# Substitutions in a nanobody against a mycobacterial F5/8 type C domain-containing protein

The starting design was a 126-residue nanobody (VHH), and its target was an F5/8 type C domain-containing protein from Mycobacteriaceae, possibly just one domain of it.

Target sequence: MRTYGIQVTRDGKWWMVNVPEIDQLTQARNEGEVEEMARELIAVHQDVPIEDVAVRIIPGFDSPFVS

Starting design: EVQLVESGGGLVQPGGSLRLSCAASGRTSRIFAMAWYRQAPGKGRELVAGITYKGSTKYADSVKGRFTISRDNAKNTLYLQMNSLRPEDTAVYYCVAFFGVGYPFTTDPDNPLAYWGQGTLVTVSS

Co-folded model of the target and the binder:
């Protein structure tokens, strides 16, 4: 199991999630699903089982996401 | 930060065919899914077809059997083959790229992880 740092911020109704170590972004509809969405993103991106992925919220938000 | 450039639109007779292309550049490694949306005059934007990085596809019922979405991952290019075109297919067609894994193909206009091209006009008229 590996733990990834994730950064979280709010944008309107969205909870924005950045995973800086792998340069990936995702989003959640509510605070309760932030960690699940982050783990799913990492598992897909790293091609590993989701049960092998843990996350830890870290401060800041180091990625632009405005289109 | 993704730029999307559509091409291939134009005027075509009913029953005709067109192939749309969309070239993606920039942070393309963040793209989880791509799609074609369209907007007819006086209507909202609607999903036409979508494709994920695994190749899973989704189509609007109105285009099933006539349109085919495909993607060349090596060239970061999205295609839409449109056959048996009808006047009701007349619209501006938009290429869209989605980051993230959870909410592709949303119609939500406030989605900050959806990146839109400028559109290409398709007119189907006798």
């Amino acid at each position: 199991m590996r733990t990834y740092g994730i950064q979280v911020t709010r944008d309107g109704k969205w909870w924005m999630v950045n995973v800086p170590e792998i340069d990936q972004l995702t989003q959640a509809r509510n605070e309760g699903e932030v960690e699940e969405m982050a783990r799913e993103l990492i598992a897909v991106h790293q091609d590993v089982p989701i049960e092998d992925v843990a996350v830890r919220i870290i401060p800041g938000f180091d990625s632009p996401f405005v289109s | 930060e993704v730029q999307l450039v559509e091409s291939g639109g134009g005027l075509v007779q009913p029953g005709g065919s067109l192939r749309l292309s969309c070239a993606a550049s920039g942070r393309t490694s963040r793209i989880f899914a791509m799609a074609w949306y369209r907007q007819a005059p006086g209507k909202g934007r609607e999903l036409v077809a979508g494709i994920t990085y695994k190749g899973s596809t989704k189509y609007a019922d109105s285009v099933k059997g006539r349109f085919t979405i495909s993607r060349d991952n090596a060239k970061n290019t999205l295609y839409l083959q449109m056959n048996s075109l009808r006047p009701e297919d007349t619209a501006v067609y938009y290429c869209v790229a989605f980051f993230g894994v959870g909410y592709p193909f949303t119609t939500d206009p406030d989605n900050p992880l959806a990146y839109w091209g400028q559109g290409t006009l398709v007119t189907v008229s006798s």

Every structure and outcome here was computed, and none was confirmed by experiment. Residues are numbered sequentially along each chain, without an antibody numbering scheme.

The nanobody sat on the target with all three binding loops. In CDR1, R27 and R30 formed salt bridges with target D23, and S29 made a backbone hydrogen bond to target Q24. In CDR2, Y53 rested against target V44.

CDR3 covered the most ground. Its G100 paired backbone to backbone with target L25, V101 lay against the target helix bearing E40, L41 and V44, and Y103 settled among target W14, R29 and M37. Farther along, binder D108 paired with target K13 and R29, binder N111 hydrogen-bonded to target Q27, and binder P112 and L113 covered the strands around target M16.

Each design was made from the best sequence so far, called the parent sequence, and compared with it.

## 1. K54R

Swapping in K54R was predicted to leave the nanobody about as good a binder as before. The CDR2 lysine had no steady contact with the target, and arginine only grazed target V44. The substitution preserved the positive charge and added little to the interface, and it was not kept.

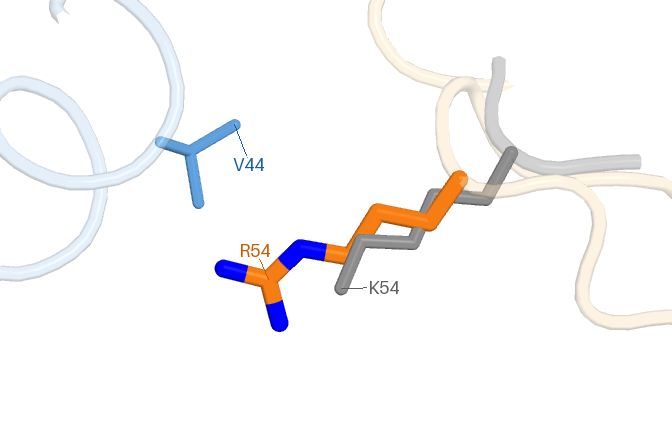
K54R beside target V44, with the old side chain in gray, the new one in orange and the target in blue. Throughout, dashed lines are the polar contacts of just the one model drawn; the text follows the consensus of the predictions, so the two can differ.

## 2. T107D

T107D rendered the binder about as potent as the parent sequence in predicted binding. Neither threonine nor aspartate at this CDR3 position held a contact with the target, so the added negative charge apparently found no partner. The starting design remained the parent sequence.

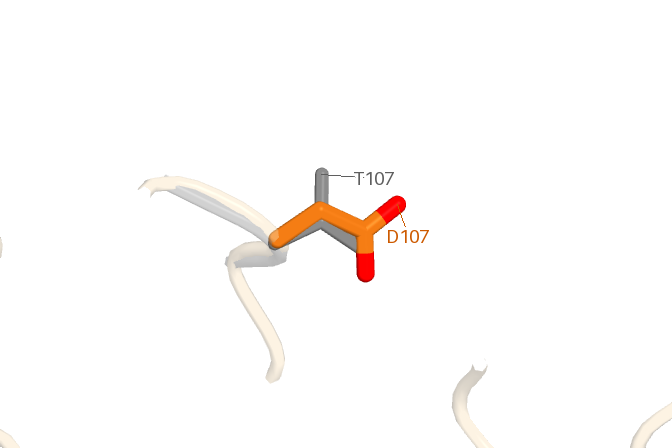
T107D, with no target residue near enough to be drawn.

## 3. S29G+Y115G

The binder with S29G+Y115G was a weaker predicted hit than the parent sequence and was dropped. S29 in CDR1 had made a backbone hydrogen bond to target Q24, and Y115 in CDR3 had brushed target F65. The variant could not be placed reliably on the target. Glycine removes a side chain and frees the backbone, so either loop might have loosened, but the two effects could not be separated.

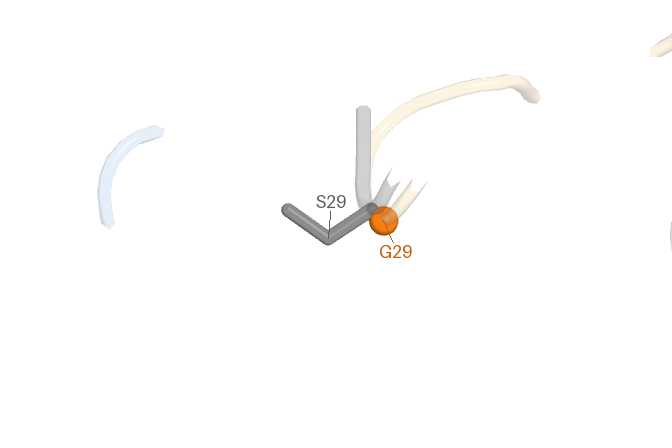
S29G, with the variant laid onto the parent's pose and no target residue close enough to show.

## 4. T52D+P109E

When T52D+P109E was applied, predicted binding strengthened, and this design became the parent sequence. Neither position 52 in CDR2 nor position 109 in CDR3 touched the target steadily, before or after, so the contacts did not explain the gain. Both substitutions added negative charge, and one lifted proline's restraint on the backbone. Electrostatics or loop shape may have contributed, but neither substitution could be credited alone.

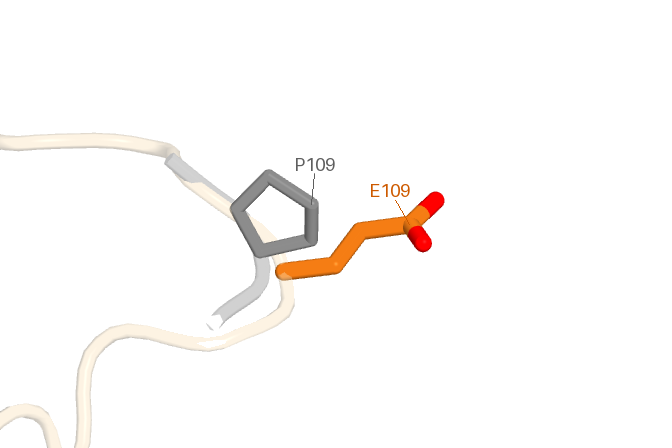
P109E, with no target residue within drawing range.

## 5. F99L

F99L was a loss for predicted binding and was not carried forward. In CDR3, F99 had lightly touched target L25 and Q27, whereas leucine reached only Q27. Elsewhere, binder D110 gained a backbone hydrogen bond to target W14, and binder N111 came to rest on the same tryptophan, without making up the difference. These shifts suggested that the phenylalanine ring helped shape the loop.

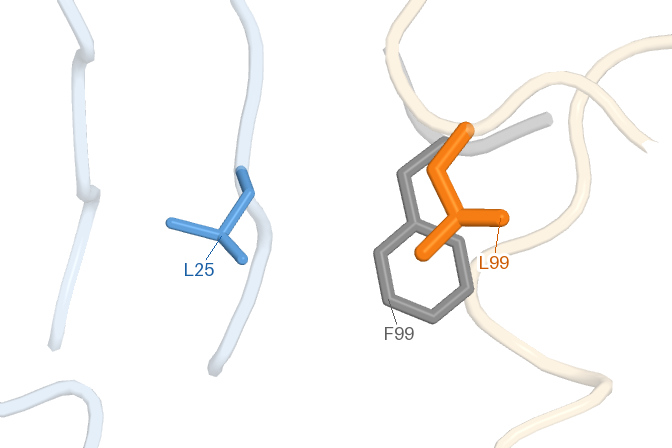
F99L next to target L25.

## 6. R30K

Swapping in R30K left a far weaker predicted binder, and the parent sequence stood. In CDR1, R30 had held target D23 through both a salt bridge and a hydrogen bond to its backbone, while lying against target L25 and hydrogen-bonding to target S63. With lysine, no dependable binding pose emerged. Positive charge alone seemed insufficient: arginine's flat guanidinium group donates hydrogen bonds across a wider span than lysine's single amine.

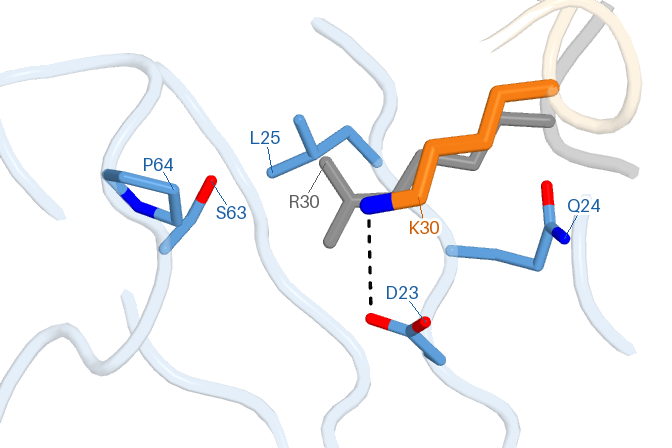
R30K among target D23, Q24, L25, S63 and P64.

## 7. G102Y

G102Y made the modelled binder far less potent than the parent sequence and was discarded. This CDR3 glycine had just skimmed target T26 and M37, and the tyrosine variant's position on the target was uncertain. Between binder V101 and Y103, both pressed against the target, there was probably little room for a ring. The loop may also have needed backbone angles that glycine adopts easily.

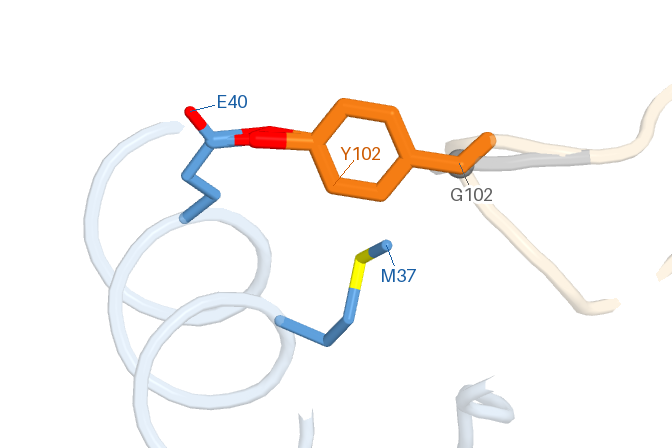
G102Y near target M37 and E40.

## 8. R30Q

The binder with R30Q was computed to be a far weaker hit than the parent sequence, so arginine stayed. The network linking binder R30 to target D23, L25 and S63 gave way to a complex too uncertain to interpret. Glutamine can form hydrogen bonds, but it is shorter and cannot make a salt bridge. Together with R30K, this suggested that the site needed arginine's charge and geometry together.

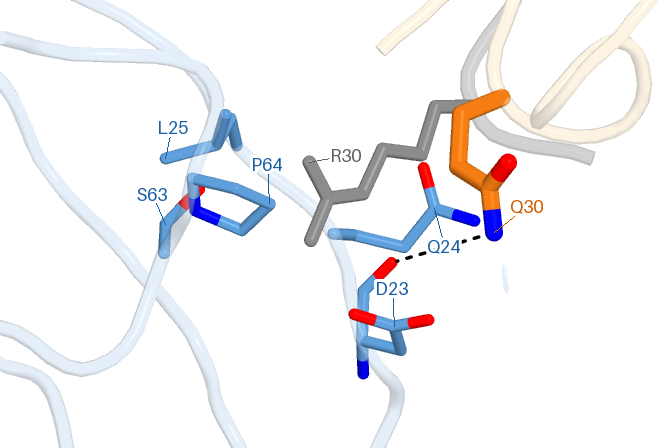
R30Q with target D23, Q24, L25, S63 and P64.

## 9. Y103I

When Y103I was applied, modelled binding weakened sharply, and the design was set aside. In CDR3, the tyrosine had nestled against target W14, R29 and M37 and hydrogen-bonded to target E33. The isoleucine variant found no convincing placement. Isoleucine is hydrophobic but has neither a broad aromatic face nor a hydroxyl, and this partly greasy, partly polar site plausibly used both.

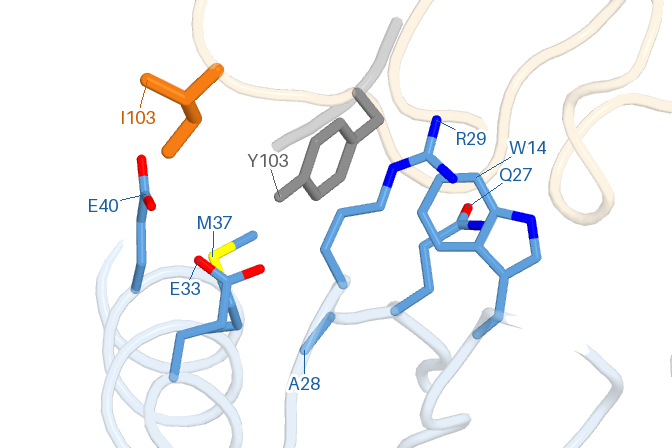
Y103I laid onto the parent's pose, with target residues including W14, R29, E33 and M37.

## 10. K54R

K54R, now made alongside the inherited T52D+P109E, was a gain for predicted binding and joined the parent sequence. Neither lysine nor arginine held a steady target contact, so the interface offered no direct explanation. The same substitution had been neutral in design 1. An interaction with nearby binder D52 in CDR2 was one untested possibility. The broader lesson was that a substitution's outcome could differ from one background to another.

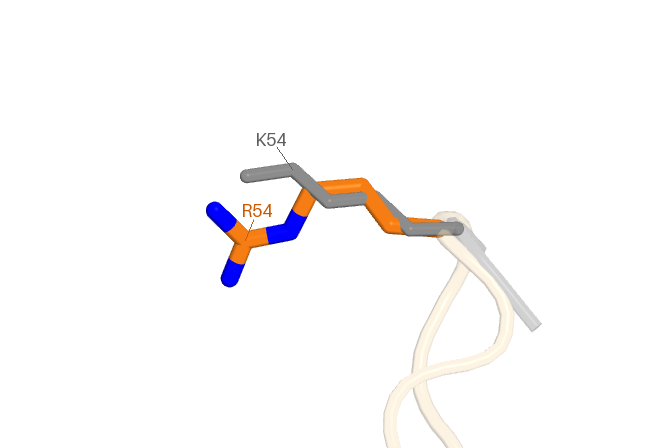
K54R, with no target residue close enough to appear.

## 11. G100D+L113R

Swapping in G100D+L113R was predicted to leave a much weaker binder, and neither CDR3 substitution was kept. G100 had shared a backbone hydrogen bond with target L25, while L113 had covered target M16, L25, T26 and Q27. The variant had no trustworthy pose. Both substitutions brought charge and bulk to a closely fitted, uncharged stretch of strand, so either could have been responsible.

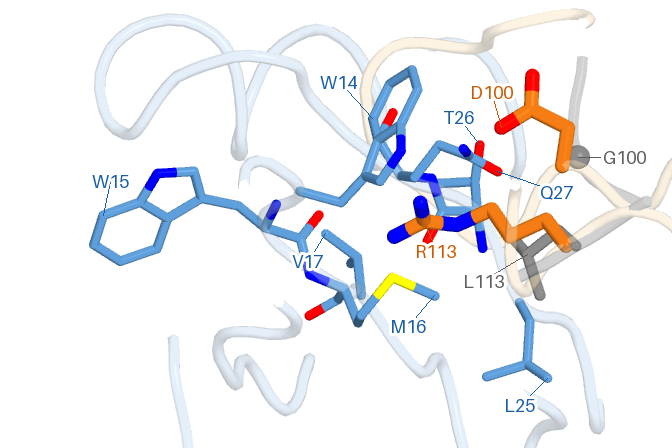
G100D+L113R laid onto the parent's pose, with target residues including W14, M16, L25, T26 and Q27.

## 12. F99L

F99L, repeated with R54 present, rendered the binder far less potent in the prediction and was again dropped. Where phenylalanine had grazed target L25 and Q27, leucine this time grazed only L25, and binder F32 lost its packing against target H45. Losses in both backgrounds supported the inference that F99 braced the binding loops, despite touching the target so lightly.

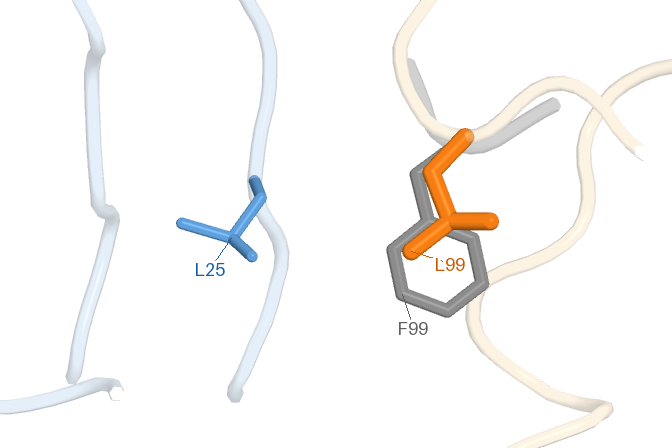
F99L alongside target L25.

## 13. Y115V

The binder with Y115V was a much weaker predicted hit, and the parent sequence was retained. In that parent, Y115 at the end of CDR3 lay against V66 in the target's terminal loop. The valine variant could not be positioned with confidence. A short, branched side chain probably could not replace the ring's reach or its support of CDR3. This also fitted design 3, although S29G may have contributed there.

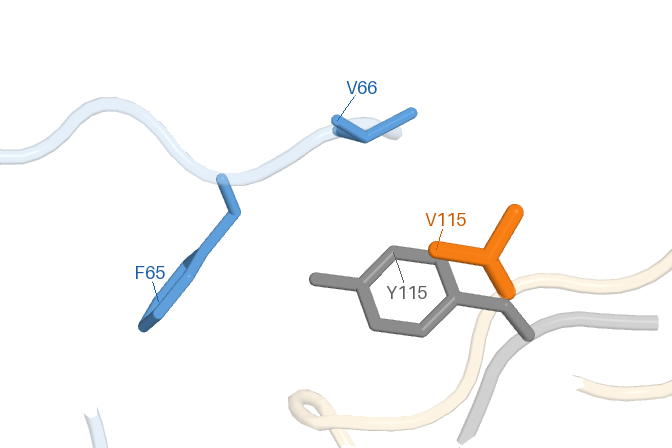
Y115V beside target F65 and V66.

## 14. G100N

When G100N was applied, computed binding weakened greatly, so glycine was kept. The parent's backbone hydrogen bond from binder G100 to target L25 could no longer be assessed, because the variant lacked a reliable pose. Asparagine is neutral and was the only substitution, so harm at this position did not require a charge. More likely, a side chain obstructed the close approach of the two backbones.

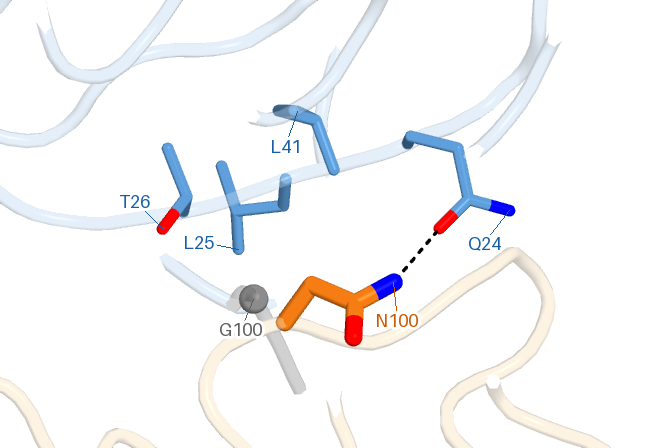
G100N among target Q24, L25, T26 and L41.

## 15. Y53V

Y53V was a predicted loss for binding and was not adopted. The CDR2 tyrosine had leaned on target V44, which valine scarcely reached. Binder V101 gained a backbone hydrogen bond to target T26, but binder R30 lost its bond to the backbone of target D23, and binder F32 came away from target Q24 and L41. The large ring seemed to help seat the neighboring CDR1 as well as cover the helix.

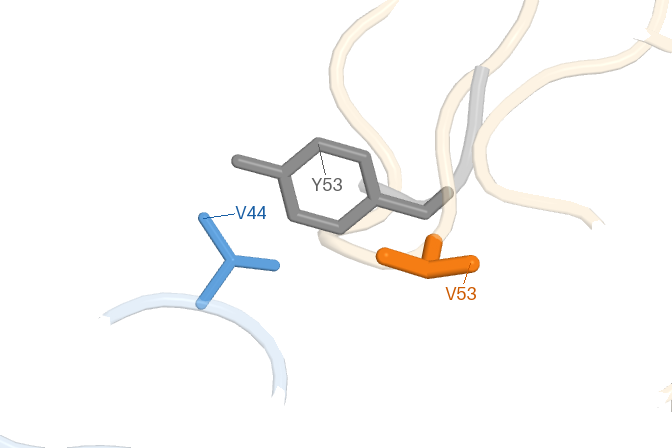
Y53V next to target V44.

## 16. G100F

Swapping in G100F left a far weaker binder in the prediction, and the parent sequence was unchanged. Glycine had paired with the backbone of target L25, whereas phenylalanine yielded no credible arrangement, even with hydrophobic target L25 and L41 nearby. Polar and aromatic replacements had now each fared badly alone, which pointed to limited space or a need for glycine's backbone geometry.

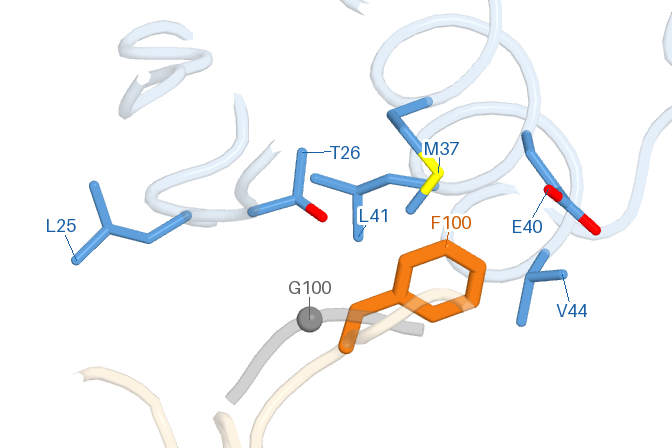
G100F with target L25, T26, M37, E40, L41 and V44.

## 17. R30K

R30K, repeated on the parent sequence carrying R54, made the binder far less potent in predicted binding and was rejected. Arginine had still engaged target D23, L25 and S63, and the lysine variant again had no well-defined pose. The preference for arginine thus held in both backgrounds, consistent with a local need for its hydrogen-bonding geometry.

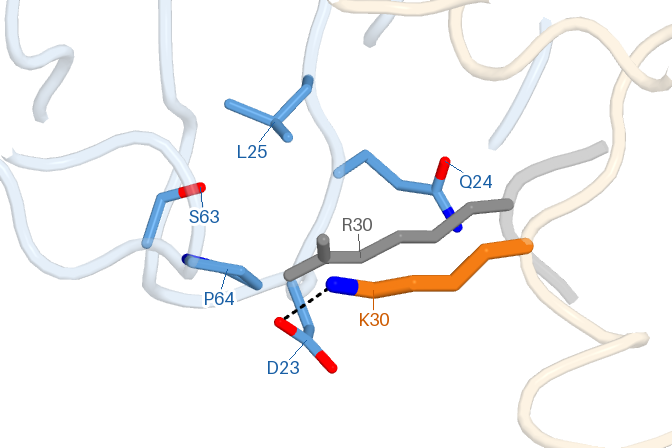
R30K beside target D23, Q24, L25, S63 and P64.

## 18. D110Y

The binder with D110Y was a stronger predicted hit than the parent sequence, and the substitution was kept. In CDR3, aspartate had only brushed target W14. Tyrosine made a hydrogen bond to target D11 and a backbone hydrogen bond to W14, while neighboring binder E109 gained a salt bridge with target R29. Replacing a negative charge with a longer hydrogen-bond donor plausibly suited the acidic D11 and helped this part of the loop settle.

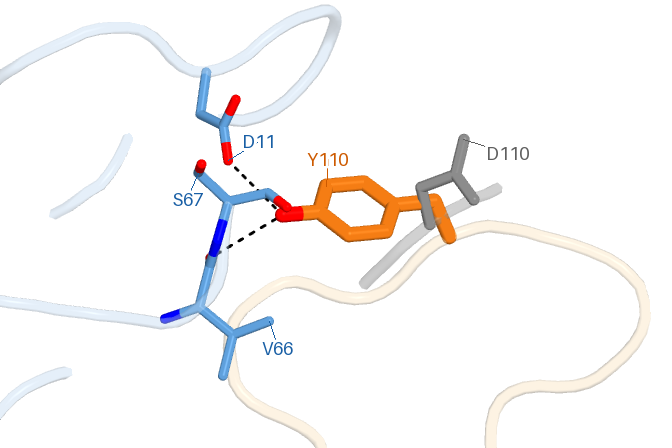
D110Y with target D11, V66 and S67.

## The best design and what the target favored

The best design carried T52D+K54R+P109E+D110Y. Its predicted binding was far better than that of the starting design, although confidence in the modelled interface was moderate.

Final sequence: EVQLVESGGGLVQPGGSLRLSCAASGRTSRIFAMAWYRQAPGKGRELVAGIDYRGSTKYADSVKGRFTISRDNAKNTLYLQMNSLRPEDTAVYYCVAFFGVGYPFTTDEYNPLAYWGQGTLVTVSS

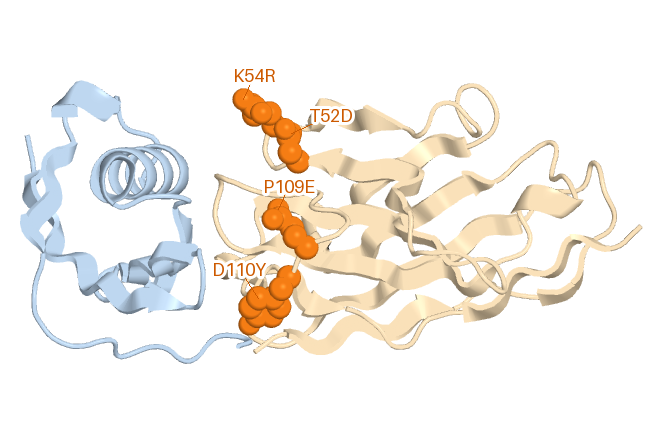
The whole final complex, with the target in pale blue, the binder in pale orange and the side chains of T52D+K54R+P109E+D110Y as orange spheres.

At the center of the interface, the predictions favored arginine at binder position 30 for target D23 and S63, glycine at 100 for backbone pairing with target L25, and tyrosine at 103 for the site lined by target W14, E33 and M37. They also favored glycine at 102 and aromatic residues at 53, 99 and 115. Binder F32, V101, P112 and L113 supplied hydrophobic packing, though none was tested alone.

The predicted gains came from positions that began with little or no target contact. Tyrosine at 110 reached target D11, and glutamate at 109 ended up paired with target K13 and R29, the original partners of binder D108. The benefit of binder E109 was never separated from that of D52, and binder R54 helped only with both present, for no visible reason.

The predictions argued against adding side chains at binder positions 100 and 102, trading the aromatic rings for smaller groups, or treating lysine as a stand-in for R30. They favored preserving that core and adding polar contacts around its edge.